# Editing a nanobody against a DUF1579 domain-containing protein

The target is a DUF1579 domain-containing protein from Sphingosinicellaceae.

Target sequence: MMRTLMAVVAAVALAGPVAAQTPQRDLAAQAAAMHKIDGLKGRWLGQGVRLNLDGTSYNFTQTMINEPHANGLLLTLEGKSLRQGPAEAFQPGSGSFAVISFDDKTGEYLLRSFGFGEMVPAKAELIAPSTFRWTAAAGPAMLRFTIDLSKPGVWNEVGERSGDGGKTWQATNKLVAYRVEER

Starting nanobody, numbered sequentially rather than by an antibody scheme: EVQLQASGGGFVQPGGSLRLSCAASGATSSFALMGWFRQAPGKEREFVSAIWVAHEGIHYYADSVKGRFTISRDNSKNTVYLQMNSLRAEDTATYYCAWDEIERGGYDITYWGQGTQVTVSS

Predicted structure:
Amino acid sequence: MMRTLMAVVAAVALAGPVAAQTPQRDLAAQAAAMHKIDGLKGRWLGQGVRLNLDGTSYNFTQTMINEPHANGLLLTLEGKSLRQGPAEAFQPGSGSFAVISFDDKTGEYLLRSFGFGEMVPAKAELIAPSTFRWTAAAGPAMLRFTIDLSKPGVWNEVGERSGDGGKTWQATNKLVAYRVEER
Amino acid sequence: EVQLQASGGGFVQPGGSLRLSCAASGATSSFALMGWFRQAPGKEREFVSAIWVAHEGIHYYADSVKGRFTISRDNSKNTVYLQMNSLRAEDTATYYCAWDEIERGGYDITYWGQGTQVTVSS
Repeated sequence: MMRTLMAVVAAVALAGPVAAQTPQRDLAAQAAAMHKIDGLKGRWLGQGVRLNLDGTSYNFTQTMINEPHANGLLLTLEGKSLRQGPAEAFQPGSGSFAVISFDDKTGEYLLRSFGFGEMVPAKAELIAPSTFRWTAAAGPAMLRFTIDLSKPGVWNEVGERSGDGGKTWQATNKLVAYRVEER
Repeated sequence: EVQLQASGGGFVQPGGSLRLSCAASGATSSFALMGWFRQAPGKEREFVSAIWVAHEGIHYYADSVKGRFTISRDNSKNTVYLQMNSLRAEDTATYYCAWDEIERGGYDITYWGQGTQVTVSS
């Protein structure tokens, strides 16, 4: 009786069916997986260092606004990096935006990063109960970011690059951020 | 709309101290960077110091003032102070406070206060 996908119904009746062997998503599994990464939520302010390949480095300040959407099935991450020393404190920074979801068919977290007119997909995983990692291709290189949330209110992040297909990794940035009160 | 009120300027002999304050009202964001700029006659405005309102451990100084000036904030996070020690004639300028709010969507809005005069002379 209820089809539709039909449904399109849907936006309305919603319809949500049925029968005709339309593959179903396990929303409870998606929600449960997303609850496991609740430690990422909130507003964060911190400082980091970027390590360039030529041996130079520079400091940056990072803000992050990480919020649930779609009844907790999605997590958005909006970051802004304010780079370069004091003279740059009031200059426009670079921004990033990403969406995390859980694919209940593959059992994987997926992160989709948006910027510069592109979407860059990444696979992500909990490598420990409070440690989250994602890995993405960057041309011939790979990038990965490991976020350790084991200390309450503290975000410890290491970014790394591999030029040999993930066999060895070199640090490219480190960030320590602290949760701040919401407005 | 954020409104800023700066105070604490004045006359002081070389080697003396002054404390500037800047109070913000109407702020709507916990992500605010408050700072000080200065401008001497005939010169361009230059950065002096800035502090993140949410985390006082994250602050910045121009090289010319490091070790002499200290930026801080009150517990309410609505007032920022600049303690200026070991003042020199070249610190003479009009000091302006600025408040930069980082909004959702990545947009910044910068508000400027009225200047307060600092004069260092014998």

All structures and binding effects here are computed predictions, and none has been measured.

## Round 1: Phe31 to Leu, Asp100 to Asn

The binder with Phe31 to Leu and Asp100 to Asn should bind more avidly than the starting design. In CDR1, Leu31 keeps the old ring's contacts with target Arg43, Thr63, Ile65 and Val180, giving up Trp44. In CDR3, Asn100 lies against target Phe90 as the aspartate did, and a neutral amide may suit that aromatic neighbor better.

Binder Ser29 also gains a hydrogen bond to target Arg43, while binder Ile58 loses touch with target Gly46. Neither edit can take the credit alone, and both go forward as the baseline.

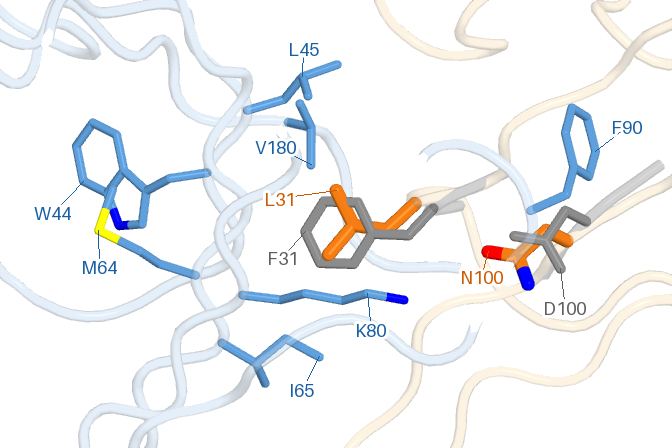
Phe31 to Leu and Asp100 to Asn, with old side chains gray, new ones orange, and target residues including Trp44, Ile65 and Phe90 blue. Here and below, any dashes link polar atoms that lie close in one sampled model; only those that persist from model to model count as bonds in the text.

## Round 2: Ala54 to Met, Gly105 to Tyr

For the variant with Ala54 to Met and Gly105 to Tyr, we'd expect far weaker binding than the baseline's. Ala54 in CDR2 normally rests against target Val180, and the backbone of Gly105 in CDR3 hydrogen-bonds to target Glu78. Both replacements add bulk, so crowding is plausible, but the variant has no reliable bound structure to check. Both are dropped.

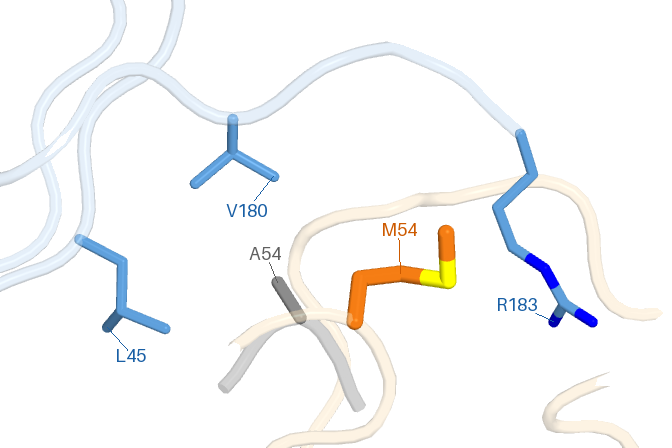
Ala54 to Met, with target Leu45, Val180 and Arg183.

## Round 3: Ala27 to Leu, Thr28 to Trp

For Ala27 to Leu with Thr28 to Trp, the model expects binding to fall. Position 27 loses its backbone hydrogen bond to target Arg183, and Trp28 only grazes that arginine, as the threonine did. The bond from binder Ser29 to target Arg43 goes too. This stretch of CDR1 seems to give up polar contacts without gaining useful packing, and the baseline stays.

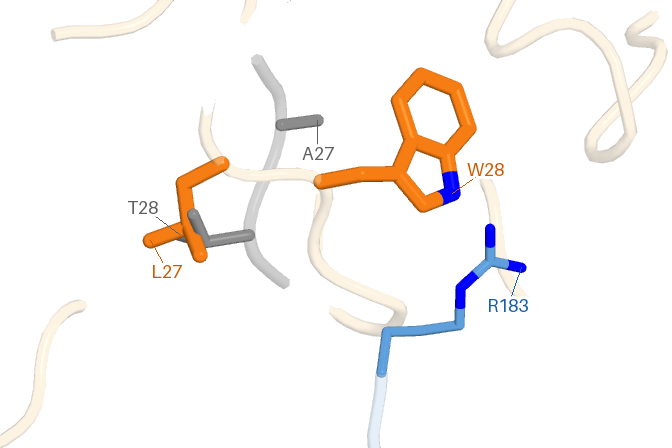
Ala27 to Leu and Thr28 to Trp, with target Arg183.

## Round 4: Glu103 to Arg

If Glu103 to Arg is made, the nanobody is predicted to bind about equally well. The CDR3 glutamate forms a salt bridge with target Arg43, whereas the arginine merely brushes target Ile65 and Glu78. Since even a charge reversal is tolerated, that bridge appears dispensable. The baseline is unchanged.

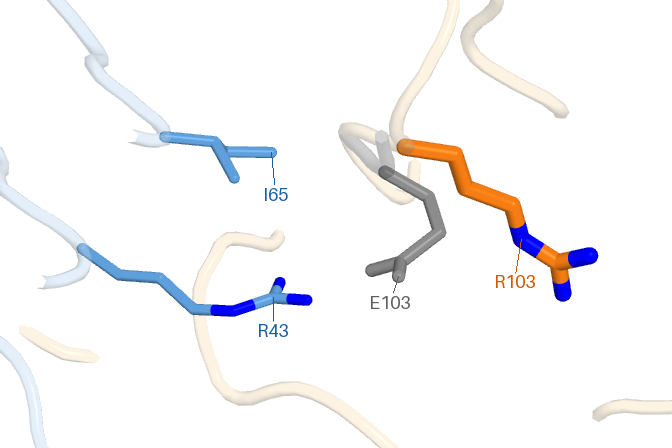
Glu103 to Arg, with target Arg43 and Ile65.

## Round 5: Glu103 to Tyr, Thr110 to Leu

In this binder, Glu103 to Tyr with Thr110 to Leu reduces predicted binding. Tyr103 exchanges the bridge to target Arg43 for a glancing contact with Ile65. Leu110 leans on target Phe90 but lacks the hydroxyl that let threonine bond to its backbone. Given round 4, the lost hydrogen bond is a likelier cost than the lost bridge, though the tyrosine itself could hurt. Neither edit is kept.

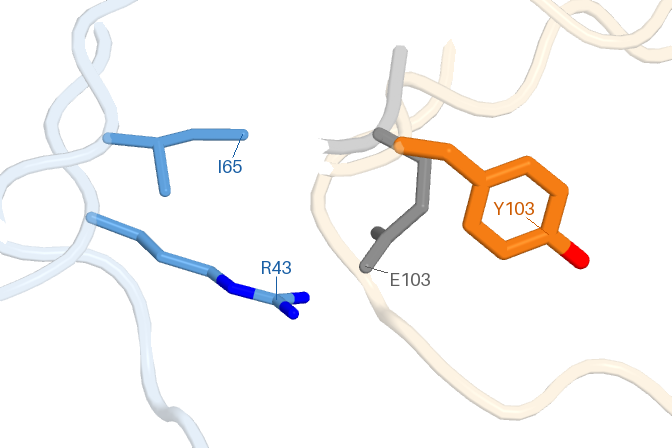
Glu103 to Tyr, with target Arg43 and Ile65.

## Round 6: Asn100 to Tyr, Glu103 to Arg

The binder with Asn100 to Tyr and Glu103 to Arg should bind more avidly than the baseline. Tyr100 keeps the contact with target Phe90, now offering one aromatic ring to another. In models of this design it also reaches target Ala89 and hydrogen-bonds to Lys80 and the backbone of Gln91.

Arg103 again gives up the bridge to target Arg43 and makes little contact. That edit is neutral alone, so the tyrosine probably drives the gain. Both enter the baseline.

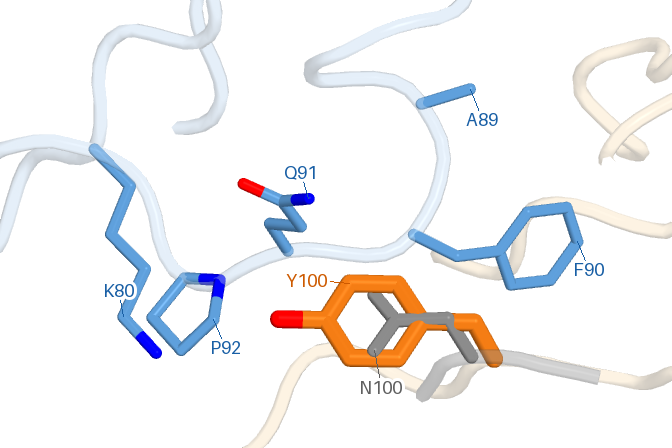
Asn100 to Tyr, with target Lys80, Ala89, Phe90 and Gln91.

## Round 7: Ser30 to Arg

For the Ser30 to Arg variant, we'd expect stronger binding than the baseline's. The CDR1 serine hydrogen-bonds to the backbone of target Glu181, while the arginine lies against the target's C-terminal Arg183. That brings two positive side chains together, so the contacts don't readily explain the gain. Arginines can stack despite their charge, and packing may outweigh repulsion here. Arg30 joins the baseline.

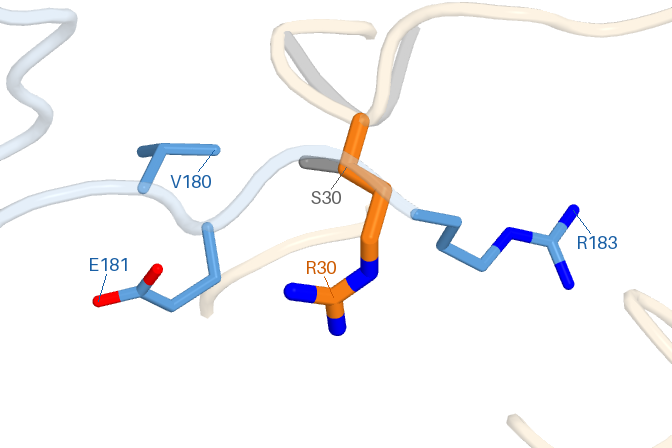
Ser30 to Arg, with target Val180, Glu181 and Arg183.

## Round 8: Asp108 to Ser

For Asp108 to Ser, the model expects binding to fall. Asp108 in CDR3 forms a salt bridge with target Lys80, and the shorter, uncharged serine finds no lasting partner. Binder Arg30 also comes away from target Arg183. This bridge seems to matter more than the one at position 103, and the aspartate stays.

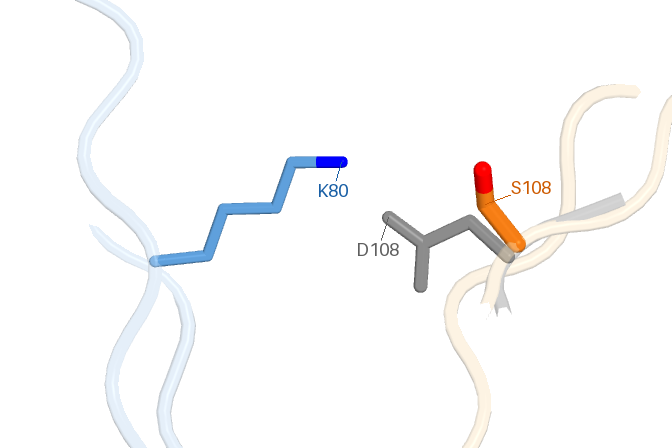
Asp108 to Ser, with target Lys80.

## Round 9: Ile102 to Thr, Gly105 to Ala

If Ile102 to Thr and Gly105 to Ala are made, the nanobody is predicted to bind far worse. Position 102 in CDR3 shifts from target Thr63 to Lys80, while Ala105 retains the backbone bond to target Glu78. The binder's Gly106 backbone gains a hydrogen bond to Lys80 as Tyr100 loses its own.

Binder His55 and Arg104 pick up contacts with target Tyr178 and Ile65, respectively, but these apparently don't compensate for the disturbed loop. Both edits are discarded.

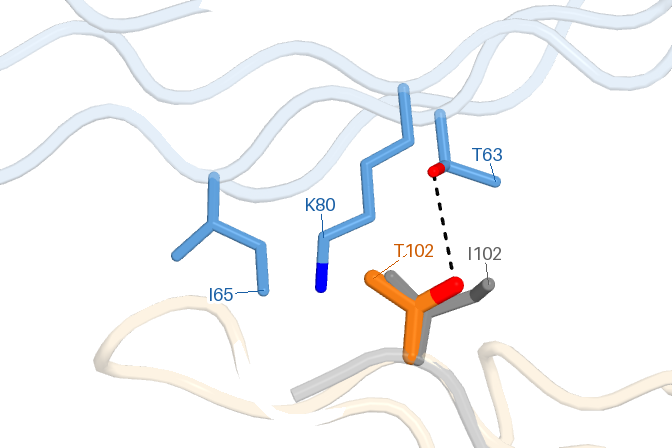
Ile102 to Thr, with target Thr63, Ile65 and Lys80.

## Round 10: Ile58 to Val, Gly105 to Phe

Here, Ile58 to Val with Gly105 to Phe reduces computed binding. Ile58 in CDR2 spans target Leu45 and Gln47, but valine, one carbon smaller, reaches only Gln47. Phe105 keeps the backbone bond to target Glu78 and adds contact with Phe97, while binder Tyr100 loses its bond to target Lys80. Either loss could outweigh the new aromatic contact. The baseline stands.

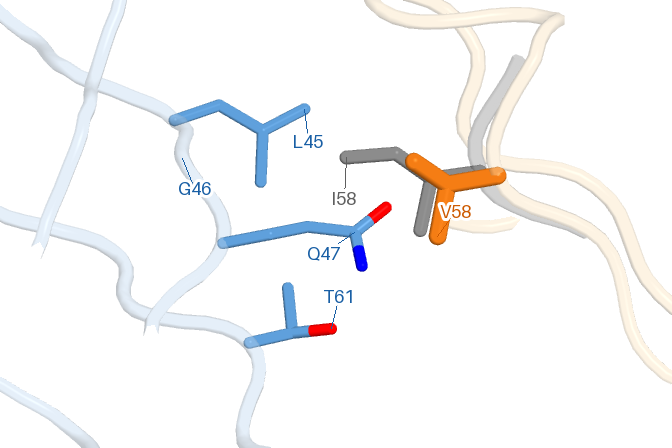
Ile58 to Val, with target Leu45, Gly46, Gln47 and Thr61.

## Round 11: Gly105 to Tyr

The binder with Gly105 to Tyr should bind about as avidly as the baseline. Tyr105 preserves the backbone bond to target Glu78 and meets Phe97, for no net benefit, so it isn't adopted. A ring evidently fits here. That shifts suspicion toward Val58 in round 10 and Met54 in round 2, although the latter uses an earlier baseline.

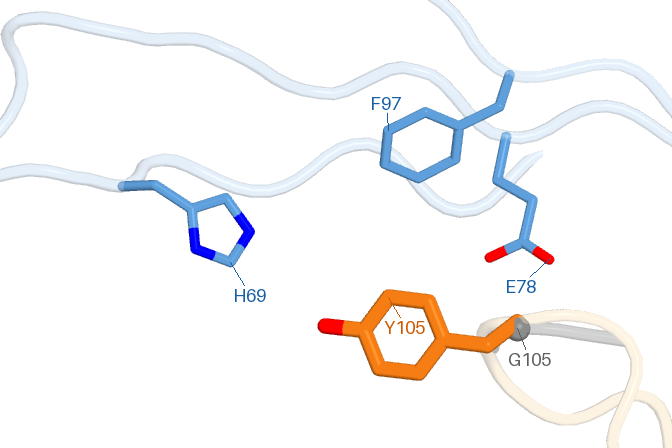
Gly105 to Tyr, with target His69, Glu78 and Phe97.

## Round 12: Leu33 to Pro, His55 to Asn

With Leu33 to Pro and His55 to Asn, we'd expect much weaker binding than the baseline's. Leu33 in CDR1 helps enclose target Phe90, whereas His55 in CDR2 only skims target Leu45 and Tyr178. The variant can't be placed on the target with confidence. Proline may distort the backbone beside that ring, but the edits aren't separated, and neither is retained.

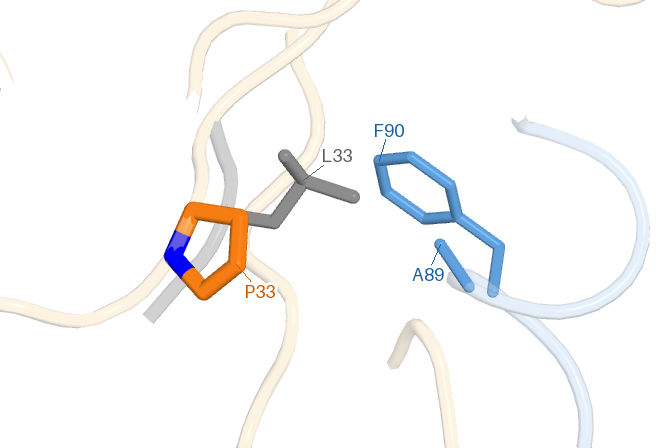
Leu33 to Pro, overlaid on the earlier design's pose, with target Ala89 and Phe90.

## Round 13: Arg104 to Val, Gly106 to Tyr

For Arg104 to Val with Gly106 to Tyr, the model expects binding to drop. Val104 trades a salt bridge with target Glu67 for hydrophobic contact with Ile65. Tyr106 loses glycine's backbone bond to target Glu78, and binder Tyr100 lets go of target Lys80 and Ala89. Despite new contacts elsewhere, detaching CDR3 from both glutamates looks costly. The baseline remains.

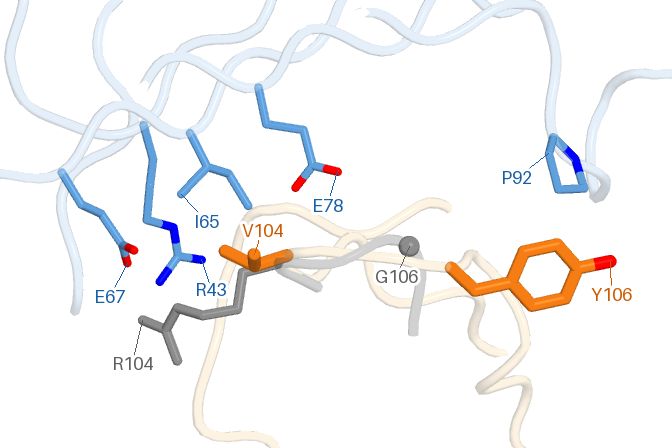
Arg104 to Val and Gly106 to Tyr, with target Arg43, Ile65, Glu67 and Glu78.

## Round 14: Arg103 to Asn, Gly106 to Lys

If Arg103 to Asn and Gly106 to Lys are made, predicted binding is far worse. Position 103 has little contact either way. Lys106 loses the backbone bond to target Glu78 and forms no stable salt bridge in return. Together with round 13, this suggests the loop needs glycine's small size or backbone freedom at 106, though neither round isolates it. Both edits are dropped.

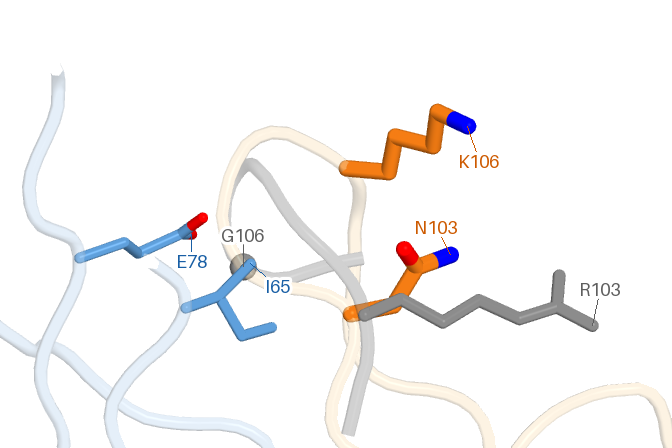
Arg103 to Asn and Gly106 to Lys, with target Ile65 and Glu78.

## Round 15: Ile102 to Thr

On its own, Ile102 to Thr reduces modelled binding. Isoleucine sits against target Thr63, while the smaller, more polar threonine hardly reaches Thr63 or Lys80. Binder Tyr60 also loses target Gly85 and Pro86, so reduced packing is a plausible cause, and Ile102 stays.

The steeper drop in round 9 suggests Ala105 adds a cost in that pairing. Bulk alone wouldn't explain it, since tyrosine is tolerated there.

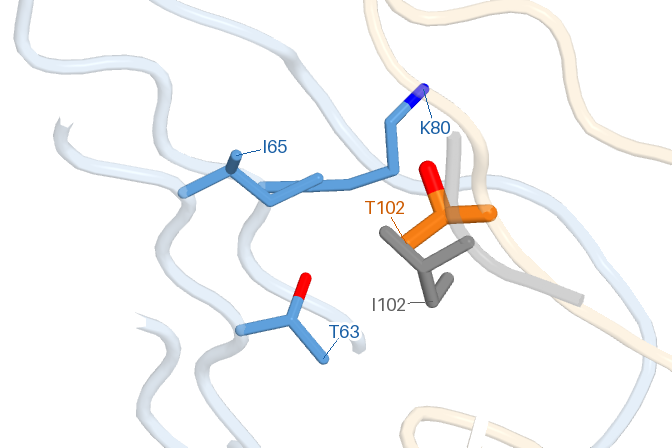
Ile102 to Thr alone, with target Thr63, Ile65 and Lys80.

## Round 16: Tyr100 to Gly, Asp108 to Glu

The binder with Tyr100 to Gly and Asp108 to Glu should bind less avidly than the baseline. Glycine surrenders the hydrogen bonds to target Lys80 and Gln91 and nearly all the packing against Ala89 and Phe90. Glu108 maintains the salt bridge to target Lys80, so the missing tyrosine is the likelier cause. Neither edit is kept.

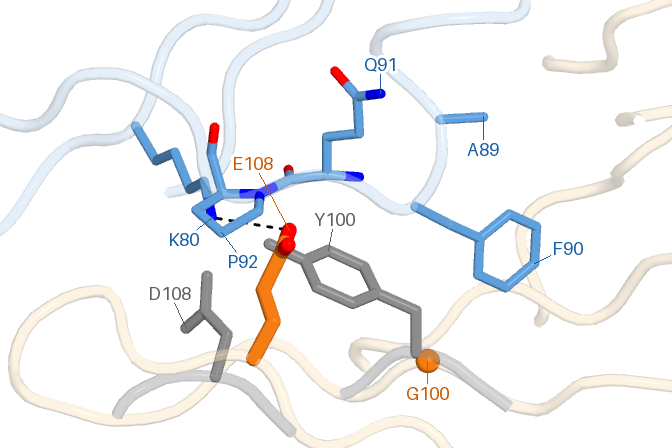
Tyr100 to Gly and Asp108 to Glu, with target Lys80, Ala89, Phe90 and Gln91.

## What this target wants from a binder

The best design comes from round 7 and is predicted to bind far better than the start, with a confidently modelled interface. It carries Ser30 to Arg, Phe31 to Leu, Asp100 to Tyr (by way of Asn) and Glu103 to Arg.

Final sequence: EVQLQASGGGFVQPGGSLRLSCAASGATSRLALMGWFRQAPGKEREFVSAIWVAHEGIHYYADSVKGRFTISRDNSKNTVYLQMNSLRAEDTATYYCAWYEIRRGGYDITYWGQGTQVTVSS

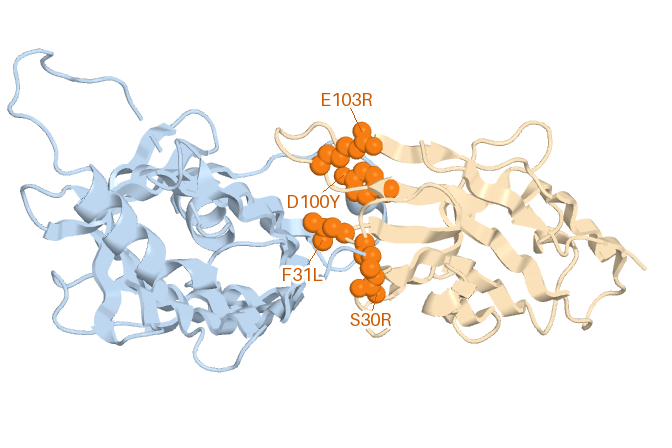
The final complex, with the target pale blue, the binder pale orange and side chains that differ from the start as orange spheres.

The predictions favor a largely hydrophobic cradle for target Phe90, built from binder Leu33, Phe37, Ala50, Ala98, Tyr100 and Thr110, with the tyrosine adding hydrogen bonds. Binder Leu31, Trp52, Ile58 and Ile102 cover the target strands around Leu45, Thr63 and Ile65, and Tyr60 hydrogen-bonds to target Thr61.

On the polar side, they favor an acid at binder position 108 for target Lys80, arginine at 104 for Glu67, arginine at 30 beside Arg183, and backbone bonds from 105 and 106 to Glu78. Position 103 accepts Glu or Arg, and 105 accepts Gly or Tyr.

They argue against serine at 108 and threonine at 102. With less certainty, because these edits come in pairs, they also discourage replacing Gly106, trimming Ile58 or Tyr100, adding bulk at 27, 28 or 54, and placing proline at 33, alanine at 105 or leucine at 110.